Client: What surface does this minibinder cover on its target, a RelE family toxin from Eubacteriales?

Target: MYNIIFYEGKDGSSGVADLLKELREKADTSKDAKINFCKIVAYLDLLSERGTAMGEPVLKYLGDGIWELRPLRNRILFASYQEDGFIILHHFIKKTQKTPAREIRRAKANLRDFEKRNGG

Starting binder: EDILYFDDIEELKAFIKAGEVVLKLDPKKFKNFIAGSFFKTNEDYKKAIEEFLKLAKKELKKRQ

Co-folded model of the target and the binder:
Amino acid sequence: MYNIIFYEGKDGSSGVADLLKELREKADTSKDAKINFCKIVAYLDLLSERGTAMGEPVLKYLGDGIWELRPLRNRILFASYQEDGFIILHHFIKKTQKTPAREIRRAKANLRDFEKRNGG
Amino acid sequence: EDILYFDDIEELKAFIKAGEVVLKLDPKKFKNFIAGSFFKTNEDYKKAIEEFLKLAKKELKKRQ
């Protein structure tokens, strides 16, 4: 089993964790939010259980140590962390077939910041 | 709509399989997973996954 860690910026904010909290709060009153929340969480739990061996279409390697988890229209960028975990770096909604370079750059920047502040 | 958008039928099948695997997870692992941060109980989490699977399977049947 792999540990799932959410990237937190210097101010303690986490874009992905904050998104999930918002979706969970809305899930009691919105079917769409409930489904969206559940699909993201299911893929994260599966990542924790199985790691990257799941392969496409559940996840895809993007290069430079960055992976993409693909819960329907959501895309979650992550990297390996130590031998037994993953760091969740960034989230975006798919608008195009190819992952935009800006999203990959954001994930890489978050990874570097995380490694700098956490002994990486 | 946006939450049920699928690029292709293989993504839909993979999503259904993922949900079924999650339903088989050991409830004790709930505290070690993301779900433990966001659901009050394992039953709430499982119920939400079951609702999602029902919708996804309905969509799969429509496409086949």

Consultant: Mostly a helical face running from target K31 to E49, flanked by I4, F6, L20 and R24 in one direction and P57, R70, L72 and R75 in the other. Every structure, gain, loss and tie I describe is calculated, not measured.

Client: What does I34->M do in the first round?

Consultant: Predicted binding hardly moves, so isoleucine stays. From the binder's third helix, methionine still reaches target F6 and L44 but loses I4 and a backbone hydrogen bond to D45, apparently at little cost.

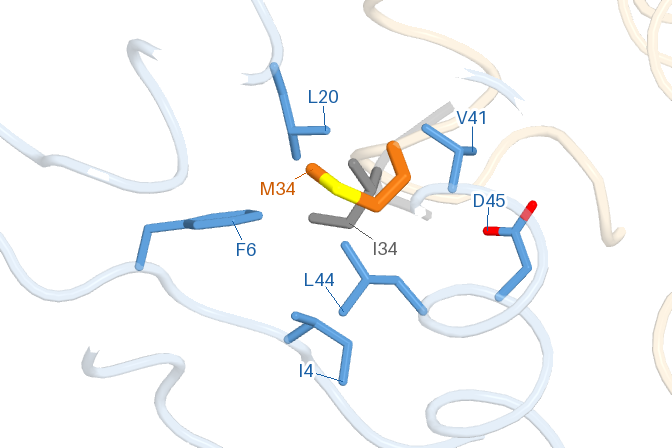
I34->M near target I4, F6, L44 and D45, with the old side chain gray, the new one orange and target residues blue. Dashes in these pictures mark polar contacts in a single prediction; some don't hold up in repeat predictions, and the text doesn't count them.

Client: And D2->N/Y5->V?

Consultant: The pair is predicted to impair binding and is dropped. Both original loop residues lie against target R73, with D2 forming a salt bridge. Losing the charge or the ring could matter, but the variant cannot be placed reliably.

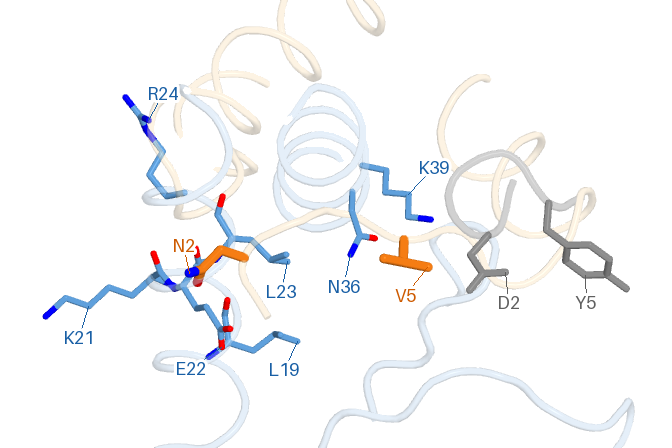
D2->N/Y5->V overlaid on the earlier pose, near target K21, R24, N36 and K39.

Client: What about F39->E?

Consultant: The predicted effect is neutral, and F39 remains. Glutamate in this binder loop keeps contact with target R24 and F37 and adds a salt bridge to R24, perhaps just compensating for the missing ring.

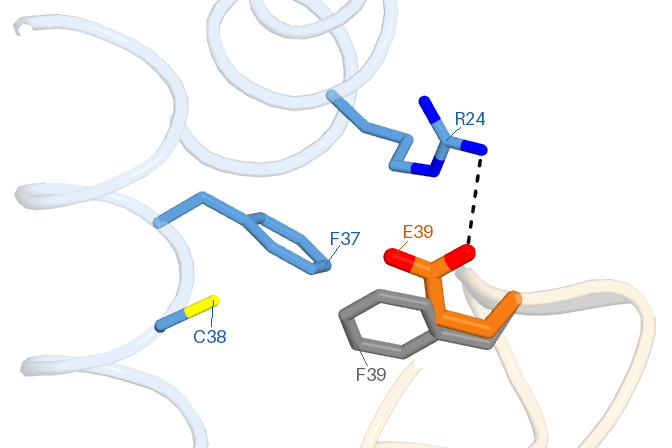
F39->E beside target R24 and F37.

Client: How does E11->I/V21->Y/I49->V fare?

Consultant: It is predicted to bind worse and is set aside. Isoleucine cannot reproduce the salt bridges from binder E11 to target R70 and R75. But V21 touches target L46 and I49 touches target C38, and without a dependable pose the cause stays open.

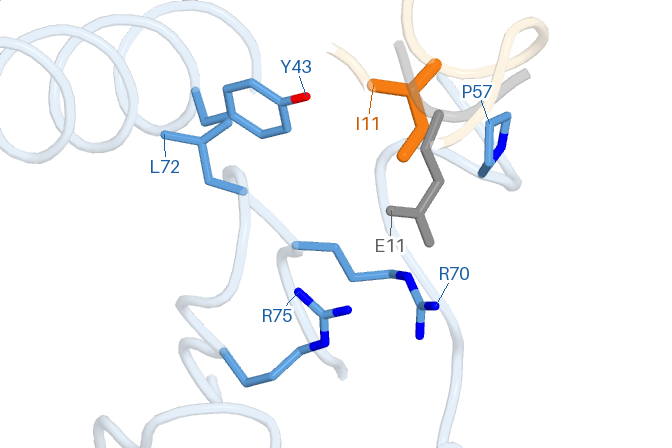
E11->I near target P57, R70 and R75.

Client: What happens with F33->M?

Consultant: A predicted gain makes this the best design so far. The loop residue keeps target D45 and leaves S48, while binder A35 gains a backbone hydrogen bond to D45. A flexible side chain may let the neighboring backbone settle, outweighing lost contacts with target N36 and C38.

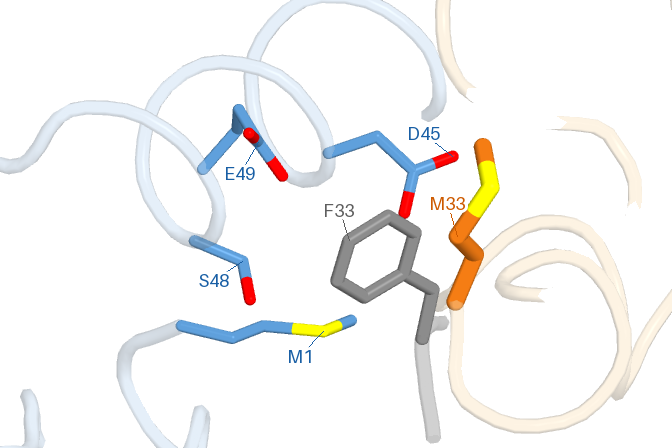
F33->M beside target D45, S48 and E49.

Client: And D7->E/F52->Y on top of that?

Consultant: This is predicted to improve binding, and both carry forward. Binder D7 has no stable partner at this stage, whereas the longer glutamate forms a salt bridge with target K94. In the fourth helix, tyrosine keeps target C38 and K39, though I35 slips away in this model. Either change could be responsible.

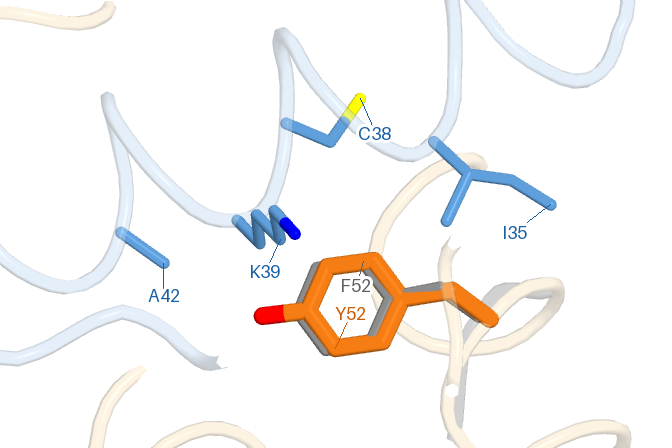
F52->Y among target I35, C38, K39 and A42.

Client: What does L4->F/L25->M bring?

Consultant: The predicted effect is positive, so both are kept. These loop contacts don't explain why: binder position 4 still only grazes target L72, position 25 still rests against target E49, and binder V22 loses target L46.

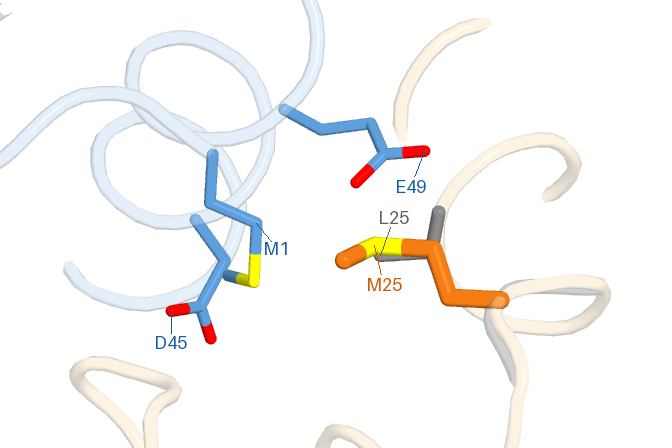
L25->M near target M1, D45 and E49.

Client: How about E11->K/F38->M?

Consultant: That is a predicted loss, and neither is kept. Lysine meets target P57 but replaces the salt bridges with a positive charge near target R70. In the third helix, methionine retains target F37 and the backbone hydrogen bond to R24, yet loses L20. Repulsion and thinner packing are both plausible causes.

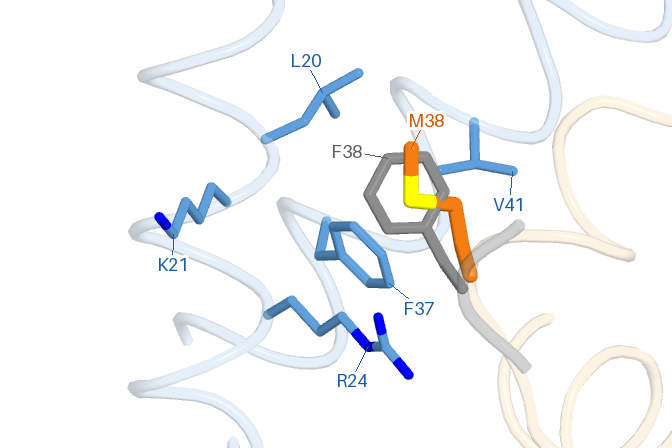
F38->M near target L20, R24 and F37.

Client: And F38->L/Y45->N?

Consultant: It is predicted to bind far worse and is discarded. Binder F38 normally fills the space by target L20, R24 and F37, while binder Y45 covers target V41 and hydrogen-bonds to D45. Removing both rings probably strips much of that packing, though the new pose is too uncertain to tell.

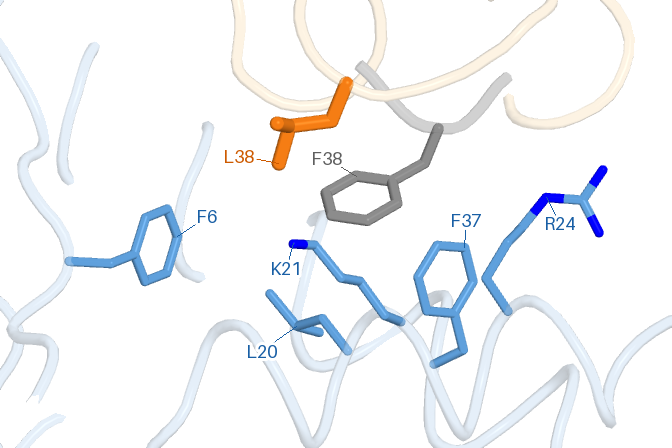
F38->L overlaid on the earlier pose, near target L20, R24 and F37.

Client: What does A14->L do?

Consultant: The predicted effect is negative, so alanine stays. Both side chains touch target P57 from the first helix. The contacts give no explanation, although leucine may be too bulky here.

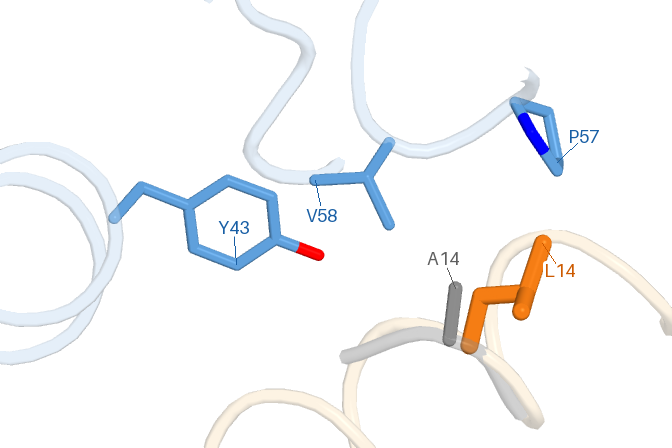
A14->L beside target Y43, P57 and V58.

Client: What about F38->D?

Consultant: A large predicted loss, so F38 stays. The backbone hydrogen bond to target R24 survives, but packing against L20, R24 and F37 goes. Binder I34 also loses target I4, L44 and D45. Despite the nearby arginine, this patch seems to need a large nonpolar group, which may also steady its neighbors.

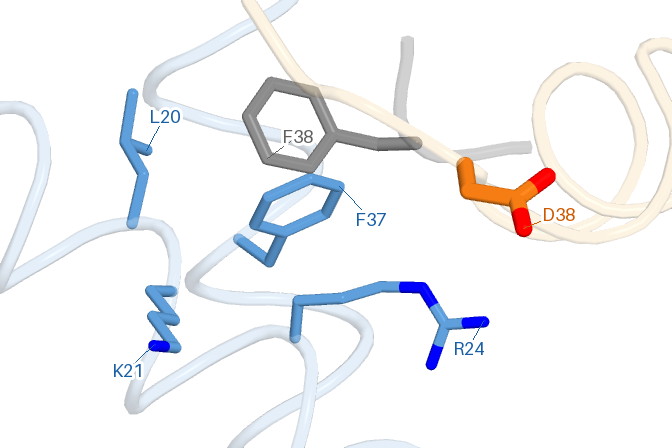
F38->D near target L20, R24 and F37.

Client: How does I3->P/F15->L/S37->R turn out?

Consultant: It is predicted to bind better and becomes the best design so far. Proline keeps target D32 and I35, with a backbone hydrogen bond to K39. Leucine keeps target K39, Y43 and L72, adding a backbone hydrogen bond to Y43. In the third helix, where serine has no lasting partner, arginine lies against target F6 and hydrogen-bonds to the backbone of I4. Binder I34 loses some contact with target D45. The credit cannot be divided.

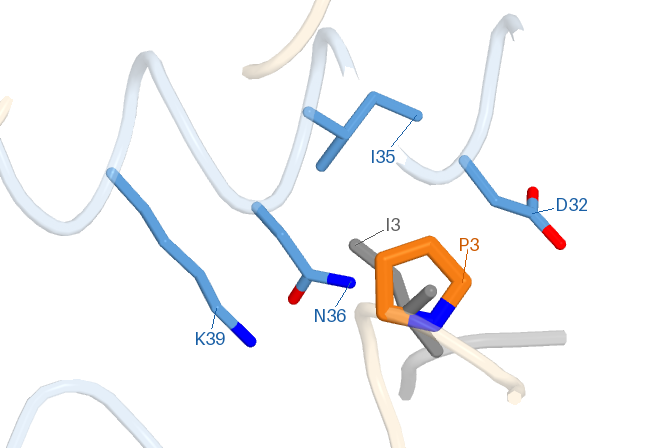
I3->P beside target D32, I35, N36 and K39.

Client: And K46->A/Y52->N?

Consultant: The pair is predicted to impair binding severely and is dropped. Binder position 46 has no steady partner either way. Tyrosine now spans target I35, C38 and K39, but asparagine reaches only I35. Binder P3 and F4 lose contacts too, and new ones around target P57, L72 and R73 evidently don't compensate.

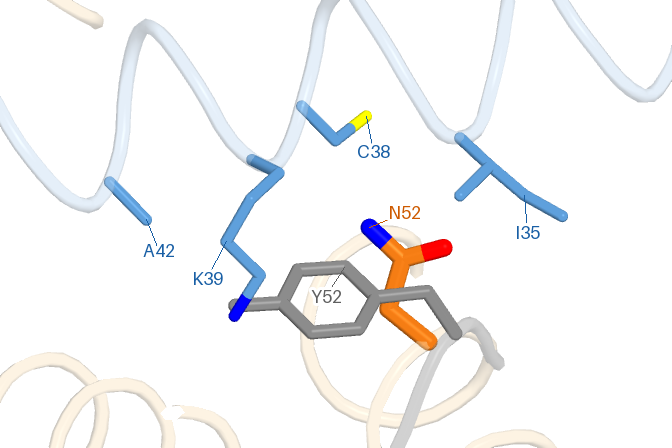
Y52->N among target I35, C38, K39 and A42.

Client: What about Y52->N alone?

Consultant: The predicted loss is again large, so this change is enough, and tyrosine stays. Contact with target C38 and K39 disappears, binder P3 loses target D32 and K39, and binder F4 loses target I35. The ring may both cover the target helix and support the binder's opening loop.

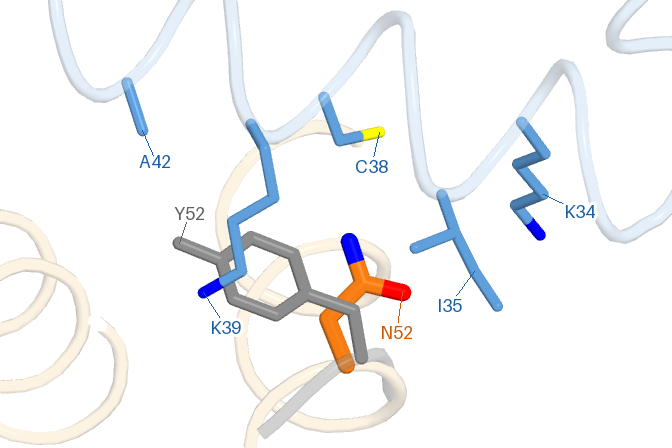
Y52->N near target K34, I35, C38 and K39.

Client: What comes of E10->S/T41->S/K46->A?

Consultant: Predicted binding is essentially unchanged, and none is adopted. Binder position 10 only brushes target P57 before and after, and positions 41 and 46 stay without stable partners. Binder I49 regains target C38 to no evident benefit.

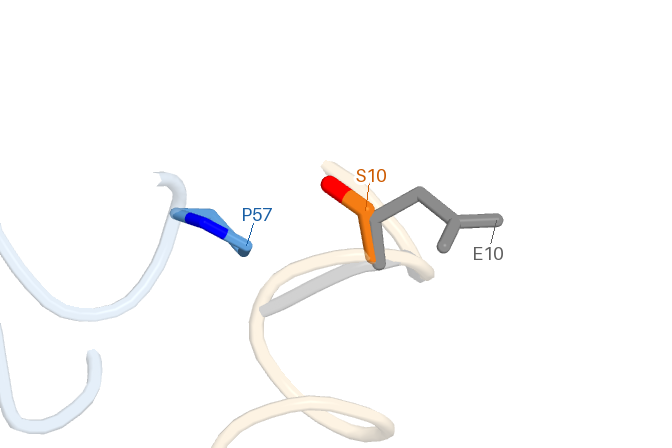
E10->S near target P57.

Client: And F6->G/Y52->N?

Consultant: The predicted effect is strongly negative, so both are rejected. Binder position 6 trades a faint contact with target L72 for one with K94. Asparagine reaches target I35 and K39 but misses C38, and binder P3 and F4 loosen again, although E7 gains target L72 and R73. Y52->N alone does comparable harm, so glycine's role is unclear.

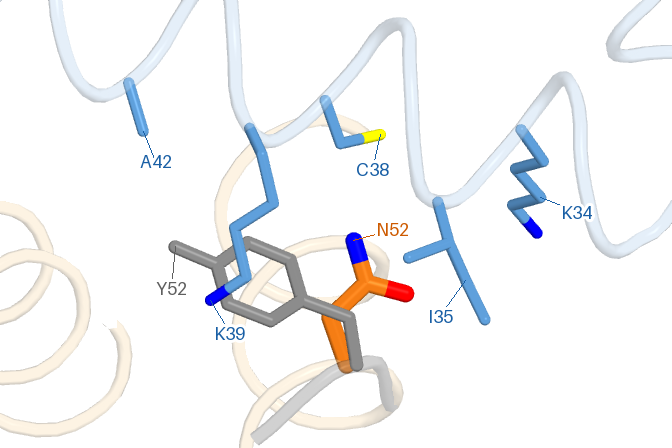
Y52->N beside target I35, C38, K39 and A42.

Client: Which design is best overall?

Consultant: The one from round twelve, carrying I3->P/L4->F/D7->E/F15->L/L25->M/F33->M/S37->R/F52->Y. It is predicted to bind far better than the start, with a confidently modelled interface.

Its sequence: EDPFYFEDIEELKALIKAGEVVLKMDPKKFKNMIAGRFFKTNEDYKKAIEEYLKLAKKELKKRQ

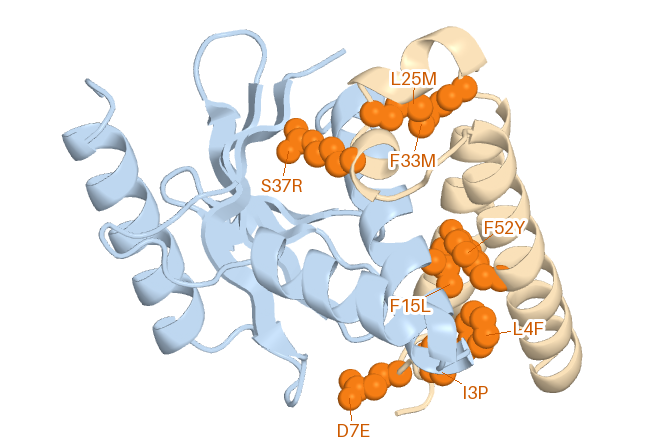
The final complex, with the target pale blue, the binder pale orange and side chains that differ from the start as orange spheres.

Client: So what does this target want from a binder?

Consultant: The predictions favor aromatic rings at binder 38, against target L20, R24 and F37, and at binder 52, across target I35, C38 and K39. They also favor alanine over leucine at binder 14, and methionine at 33, beside backbone hydrogen bonds to target D45. Binder 34 tolerates isoleucine or methionine, and 39 phenylalanine or glutamate.

Less certainly, since these change only in groups, they favor acidic residues at binder 7 and 11 facing target K94, R70 and R75, tyrosine at 45, and arginine at 37 reaching the target's first strand. Above all, they argue against small polar replacements for the rings at 38 and 52, and more tentatively against removing the negative charge at 11.